# Substitutions in a minibinder against UPF0102 protein BKH43_03790

The starting design is a 76-residue helical minibinder that lays its first two helices against UPF0102 protein BKH43_03790, from an unclassified Helicobacter.

Target sequence: MSFKLGLHFEAVGRAFLEGKGFKIIESNYYTRYGEIDIIAMKDDVLHFIEVKYSKSDPYRKFSKAKMSRVIKSALLYLQDKELDNNFCIDALAIHNEKINLYENLSFGGSYH

Starting design: EDELAKLSPEEKLELIKFHVKDIKEFLKENGIKVSSHKWRIIIIRFIFSPSGGKSEPIWEEFGFKSKEELLEYLLQ

The predicted pose of the binder on its target:
């Protein structure tokens, strides 16, 4: 049941992104550093997107370890597909019925 | 809680240097070749994030005169 719930939220996330003008390229891309939930394109920029869902708290940022793993997975993807696109790392937070896209996350995201 | 807000500018710069080195070593270990231009974009994208509603020249916090000077320091 939890696997089916996770698949549901990923499908919801893809629909949300398509409604925002993203083209979904791939889902559930696995590397030795982990999984990238959604890979999407907008304005020739590749977005490597983690889908987060919670009943209690909205997701706001990645841990530094998670950020490092996603960056490495993204670089492996670009090499594997022989792509030279610019890229960024996003989080798509789903909290109850609210969906928030946090684009272009970085290691320095705690400077606010 | 925001552990980075407690760091001095020098400590923040050392953390950034650590992440740049880690990614550089990863690229070397995996035979991933990136142009100097692409490498600069990767560093800019992951180091220079927008602050909350305000744009600030983060390189000045670290004592550099420009974004380019900071990037040259990080890439050496």
């Amino acid at each position: 049941m939890s696997f089916k719930l996770g698949l549901h939220f990923e499908a919801v996330g893809r629909a949300f992104l398509e409604g925002k003008g993203f083209k979904i390229i791939e889902s559930n891309y696995y590397t030795r550093y982990g999984e990238i939930d959604i890979i999407a394109m907008k304005d020739d920029v590749l977005h490597f997107i983690e889908v987060k869902y919670s009943k209690s708290d909205p997701y706001r940022k990645f841990s530094k370890a998670k950020m490092s793993r996603v960056i490495k997975s993204a670089l492996l993807y670009l090499q594997d597909k022989e792509l030279d696109n610019n890229f960024c790392i996003d989080a798509l937070a789903i909290h109850n019925e609210k969906i928030n896209l946090y684009e272009n996350l970085s290691f320095g995201g705690s400077y606010h | 809680e925001d552990e980075l807000a407690k760091l001095s500018p020098e400590e923040k710069l050392e953390l950034i240097k650590f992440h740049v080195k880690d990614i550089k070593e990863f690229l070397k270990e995996n035979g991933i070749k990136v142009s100097s231009h692409k490498w600069r974009i990767i560093i800019i994208r992951f180091i220079f994030s927008p602050s909350g509603g305000k744009s600030e020249p983060i390189w000045e916090e670290f004592g550099f005169k420009s974004k380019e000077e900071l990037l040259e320091y990080l890439l050496q």

On binder helix 1, I23 rests against target I71 and L75, F26 sits among target Y33, K72, L75 and L76, and D22 forms a salt bridge with target K72 and a hydrogen bond to S68. On helix 2, I42 and F46 meet target F87. All structures and binding effects described here are model predictions, not experimental findings.

Substitutions always refer to the binder. Each step is built on, and compared with, the baseline, meaning the best design up to that point.

1. L4S replaces a leucine near the N-terminus that lies against target S110. In its presence, predicted binding appears unaffected, and the baseline stands. The serine has no lasting partner and the binder settles differently, which suggests that the original contact is dispensable.

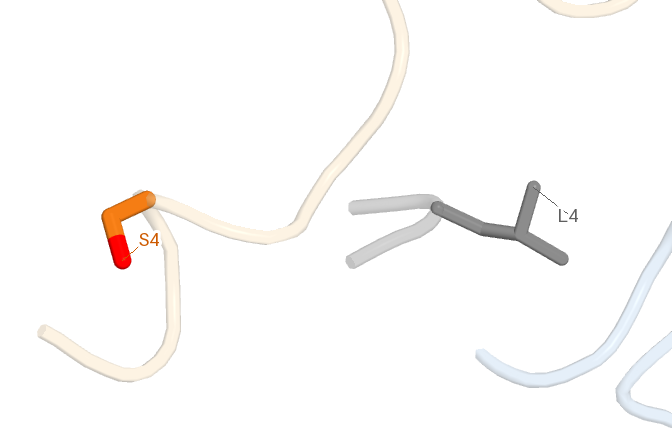
L4S, with the old side chain gray and the new one orange; target residues, blue in close-ups, are too distant to be drawn here. Dashes in these pictures mark polar contacts in a single prediction; the discussion ignores those that don't recur across predictions.

2. I32A/S49L alters two loop residues: I32 touches target Q79, while S49 has no regular partner. The variant is predicted to preserve affinity and is not kept. The binder repositions, A32 loses its contact, and L49 reaches target V45, N86 and C88. A gain at one site may offset a loss at the other.

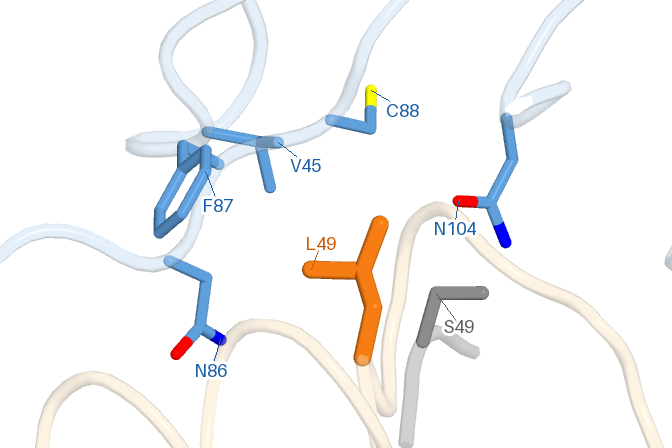
S49L with target V45, N86, F87, C88 and N104.

3. I23A/F46M changes I23, which lies on target I71 and L75, and F46, which meets target I71, F87, S106 and F107. As a result, modelled affinity is neither gained nor lost, so the baseline stays. A23 only grazes its former partners, and M46 makes a backbone hydrogen bond to target S106. The rearranged complex may compensate through new contacts from binder H19, L27 and K38 to target K64, L75 and L83, respectively.

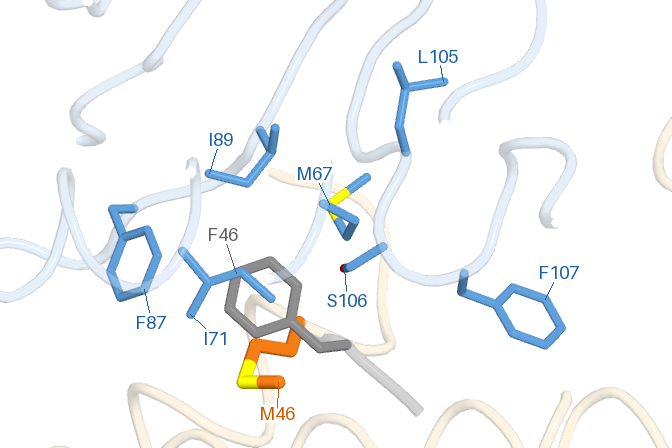
F46M with target M67, I71, F87, S106 and F107 among its neighbours.

4. F26Y/F62Y adds a hydroxyl to F26, nestled among target Y33, K72, L75 and L76, and to F62 on helix 3, outside the interface. With both present, computed binding appears unchanged, and neither is kept. Y26 retains the ring's contacts and hydrogen-bonds to target Q79. That bond may do little more than replace one to water.

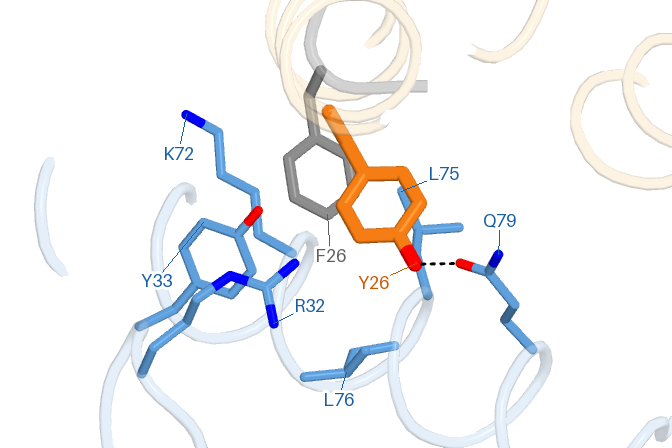
F26Y with target R32, Y33, K72, L75, L76 and Q79.

5. F26Y/I42L pairs the same helix 1 substitution with a change to I42, which leans on target F87. This variant is modelled as affinity-preserving, leaving the baseline in place. Although the binder moves, Y26 again bonds to target Q79 and L42 still meets target F87. Both sites seem to accept a closely related side chain.

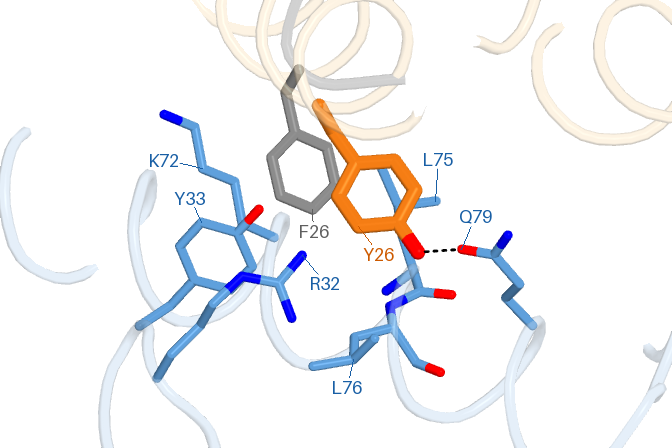
F26Y beside target Y33, K72, L75, L76 and Q79.

6. R45Q replaces a helix 2 arginine that only brushes target N86, F87 and N104. As a result, predicted affinity is gained, and this becomes the baseline. The binder reseats with Q45 against target M67 and I71. Binder H19 and F46 engage target K64 and binder I42 reaches target L75, while the contacts from binder F46 to target F87 and binder D22 to target S68 lapse. A shorter, neutral side chain probably enters this largely nonpolar patch more easily than charged arginine.

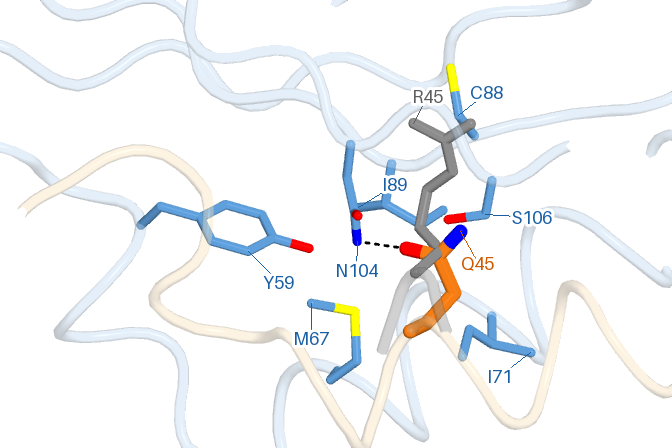
R45Q with target Y59, M67, I71, C88, I89, N104 and S106.

7. Q45L/K67E exchanges the glutamine resting on target M67 and I71, along with a helix 4 lysine that has no target partner. In the presence of this pair, modelled binding appears unaffected, so Q45 stays. L45 keeps both contacts and adds target I89, consistent with a site that accepts a medium-sized, uncharged residue.

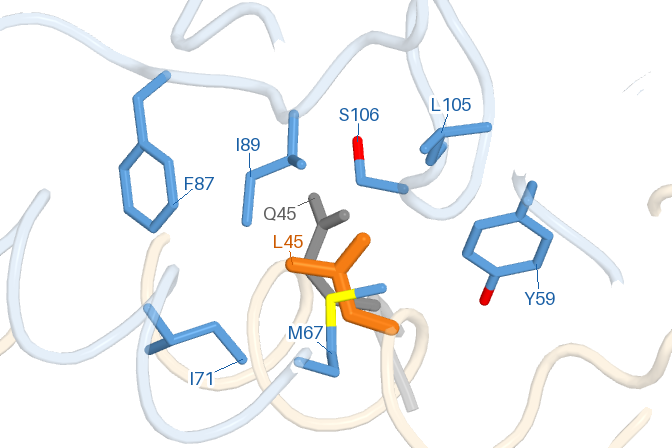
Q45L with surrounding target residues including M67, I71, F87 and I89.

8. I16D/S49D puts aspartate in place of I16, a helix 1 residue without lasting target contact, and S49, which skims target Y59 and K64. The variant is predicted to be strongly affinity-lowering and is dropped. It cannot be placed reliably on the target, so contacts offer no explanation. A charge at position 16 might disturb the binder's own fold, but either substitution could be responsible.

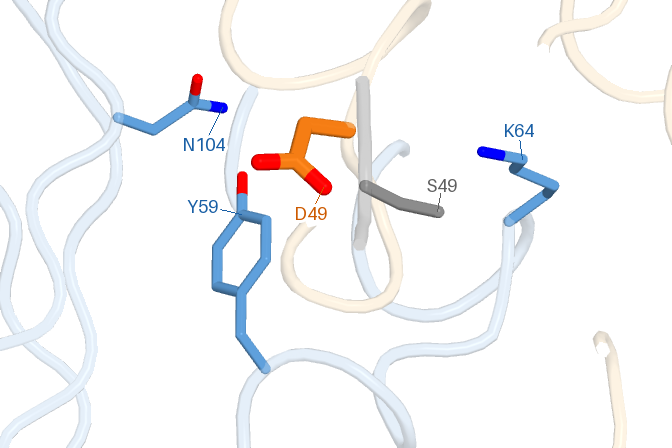
S49D overlaid on the baseline's placement, with target Y59, K64 and N104.

9. I32S changes the loop isoleucine that now covers target L75 and Q79. As a result, much of the computed affinity is lost, and I32 is retained. S32 falls out of contact, the binder moves, and its N30 loses a backbone hydrogen bond to target Q79. The isoleucine likely anchors this loop. Alanine is tolerated in step 2, but alongside S49L and before R45Q reseats the binder.

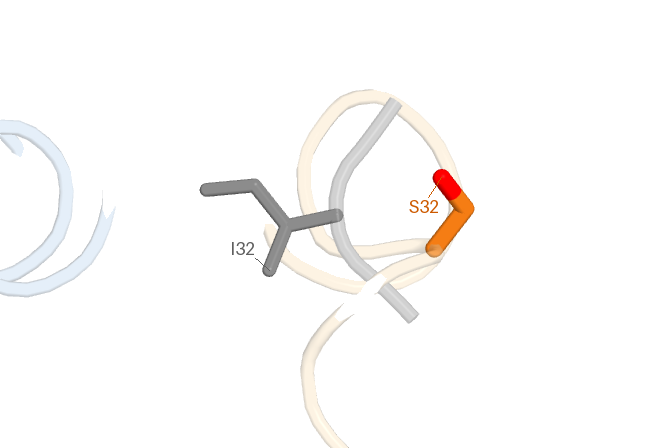
I32S, with no target residue near enough to be drawn.

10. R40Y/K54Y replaces two basic residues, on helix 2 and in the following loop, neither in regular contact with the target. With these tyrosines present, predicted binding appears enhanced, and both enter the baseline. Y40 just reaches target S106, and Y54 has no partner. Elsewhere, binder D22, I23 and Q45 pick up target S68, K72 and I89, respectively. The benefit may be indirect, perhaps through reduced positive charge, and cannot be assigned to either substitution.

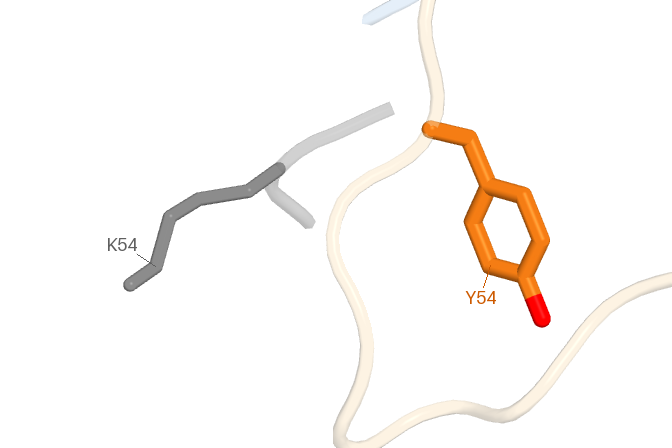
K54Y, with no target residue within drawing distance.

11. E1S/W39Q changes the terminal glutamate, loosely touching target R60 and K61, and a helix 2 tryptophan with no stable target contact. The variant is modelled as affinity-lowering and is discarded. Neither new residue engages the target. Binder I42 and Q45 lose target I71, and binder S51 loses its hydrogen bond to target D57. W39 may help position helix 2, though its role is not isolated.

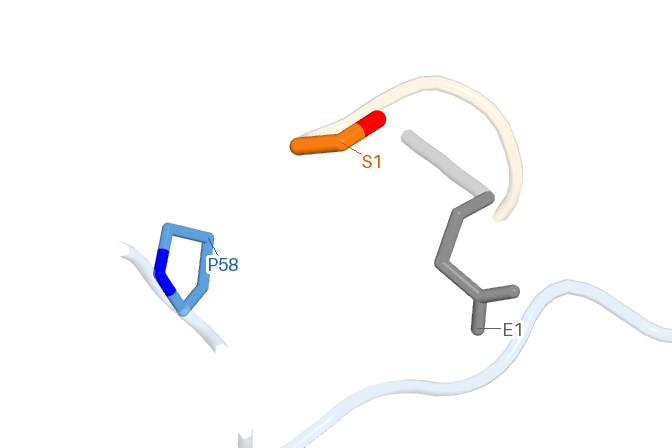
E1S with target P58.

12. E1S/L27S combines the same terminal substitution with a change to L27, a helix 1 residue in light contact with target L75. Predicted affinity is gained as a result, and the pair is carried forward. S1 grazes target R60, and S27 has no partner. Binder I23 trades target K72 for I71, and binder D22 lets go of target S68. These small changes do not clearly explain the gain, but the contrast with step 11 suggests that the accompanying substitution matters.

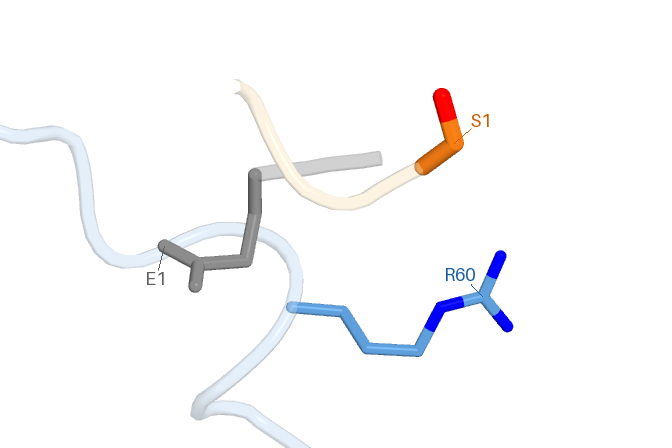
E1S with target R60.

13. F48S removes a loop aromatic that lightly touches target Y59, N104 and L105. In its presence, computed binding appears unaffected, and the baseline holds. S48 hydrogen-bonds to target N104 and S106, apparently an even exchange for the ring's marginal contacts.

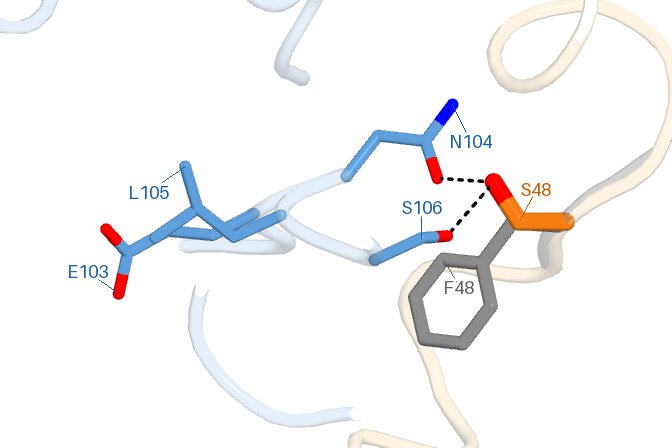
F48S with target E103, N104, L105 and S106.

14. S49A/K67E alters the loop serine bordering target Y59 and N104, plus the helix 4 lysine outside the interface. The variant is expected to lower affinity and is not kept. A49 has no lasting contact, the binder moves, and its K38 loses hydrogen bonds to the backbone of target D84 and N85. Since K67E is tolerated in step 7, S49A is the likelier cause, although neither is tested alone.

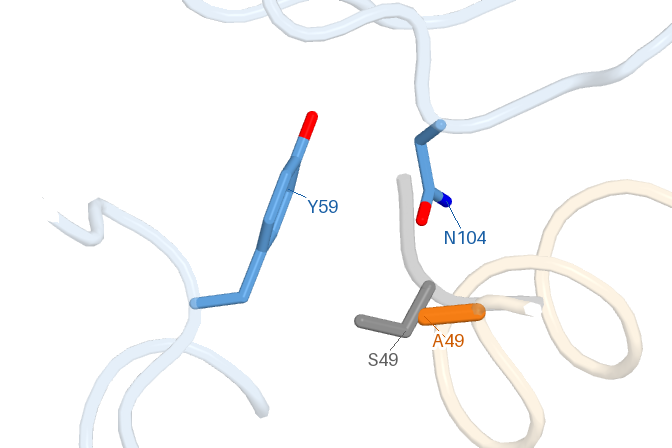
S49A with target Y59 and N104.

15. S1E/I23S reverts the terminal serine, near target R60, and replaces the isoleucine resting on target I71. The result is a large loss of predicted affinity, so the baseline remains. E1 brushes target K61, and S23 only skims target I71 and L75. As the binder moves, its H37 and K38 lose contacts with target N86 and F87, respectively. A polar residue probably suits the hydrophobic patch at position 23 poorly, whereas nonpolar alanine is tolerated in the different setting of step 3. S1E may also contribute.

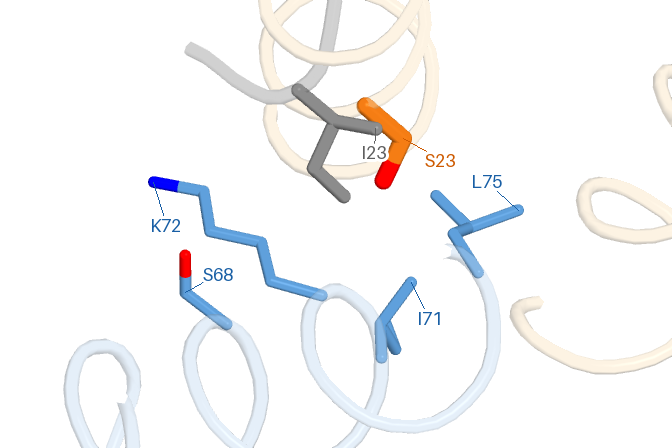
I23S with target S68, I71, K72 and L75.

16. L15N/I41E changes L15 on helix 1, in slight contact with target K64, and I41 on helix 2, which lies across target N86, F87 and F107. With the pair present, modelled binding appears diminished, and it is set aside. N15 has no partner. E41 keeps target N86 and F87 and bonds to the latter's backbone, but loses target F107. Placing a charge on this aromatic surface may cost more than the bond returns, though L15N could share the blame.

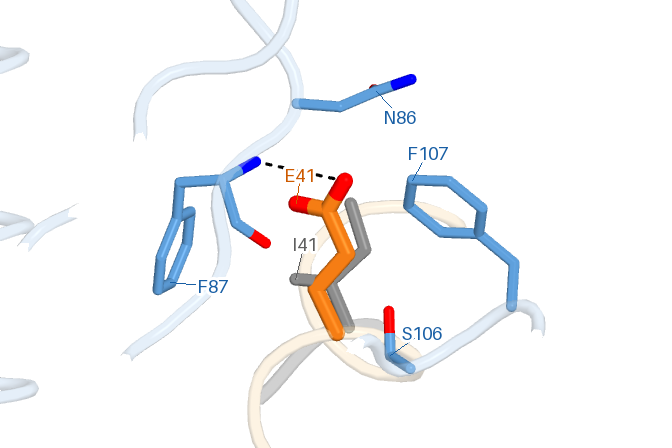
I41E with target N86, F87, S106 and F107.

17. Y40T/Q45F replaces Y40, now without a regular partner, and Q45, which by now fits against target M67, I71, C88 and I89 and hydrogen-bonds to target N104 and the I89 backbone. The variant is computed to be affinity-lowering and is dropped. T40 stays out of contact. F45 occupies much the same site and reaches target F62, but the hydrogen bonds vanish. Binder K38 loses its salt bridge to target D84, and binder I41 loses target N86 and F107. Because leucine is tolerated in step 7, ring bulk displacing helix 2 seems likelier than lost polarity alone; Y40T may also matter.

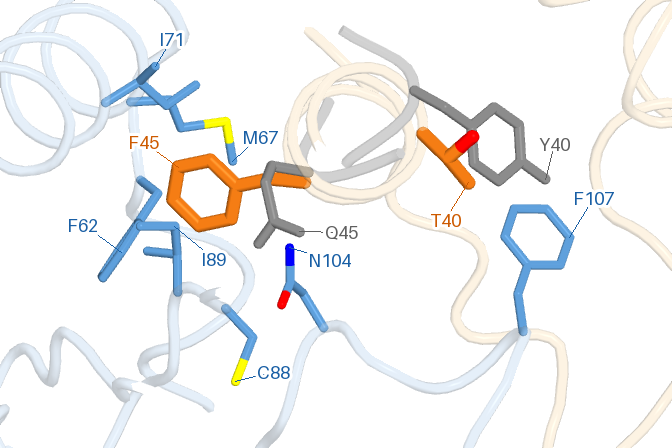
Y40T/Q45F with target F62, M67, I71, C88, I89, N104 and F107.

18. P50L replaces a loop proline seated against target Y59, Y102 and N104. As a result, predicted affinity is neither gained nor lost, and P50 is retained. L50 turns to target K64, which gains a hydrogen bond from binder S49 but loses binder L4 and F46. The exchanged contacts seem to balance.

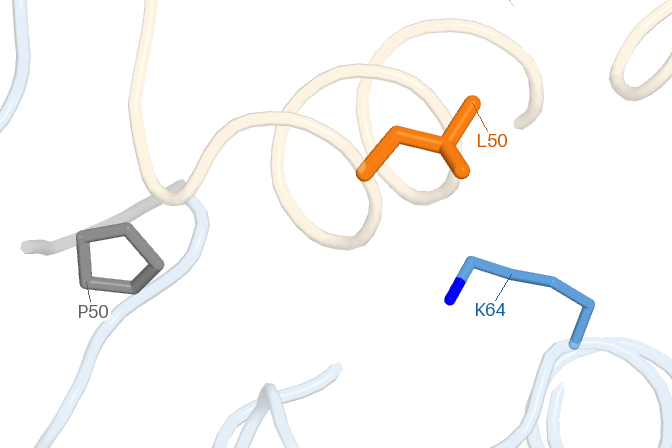
P50L with target K64.

The best design overall comes from step 12. It carries E1S/L27S/R40Y/R45Q/K54Y and is predicted, with a confidently modelled interface, to bind far better than the starting design.

Final design: SDELAKLSPEEKLELIKFHVKDIKEFSKENGIKVSSHKWYIIIIQFIFSPSGGYSEPIWEEFGFKSKEELLEYLLQ

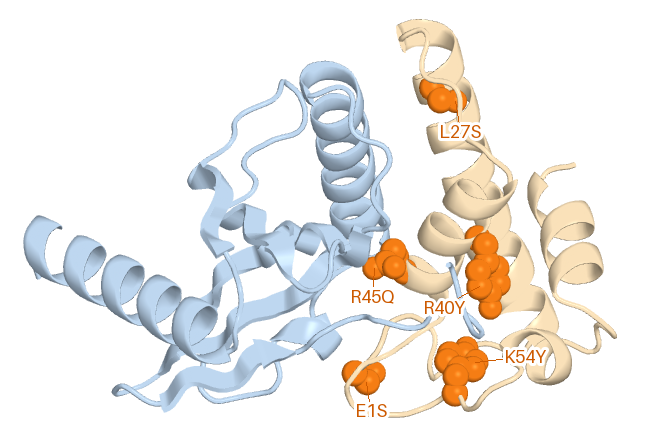
The final complex, with the target pale blue, the binder pale orange and the side chains that differ from the start as orange spheres.

The predictions favor a binder that covers the target's nonpolar surface around M67, I71, L75 and F87. The clearest preference is a medium-sized, uncharged residue at binder position 45: glutamine beats arginine, and leucine appears comparable. Around it, the models favor hydrophobic side chains at binder positions 23, 32 and 41, with I32 the best supported. An aromatic ring at 26 and nonpolar residues at 42 and 46 complete the patch and tolerate conservative changes. At the rim, binder D22 and K38 pair with target K72 and D84, though neither is varied here.

The predictions argue against arginine or a bulky ring at binder position 45, and against serine at 32. Paired substitutions also caution against polar replacements for binder L15, I16, I23, W39 and I41, and against alanine or aspartate at 49. Extra hydrogen bonds at the edge, as from binder Y26 or S48, bring no predicted gain.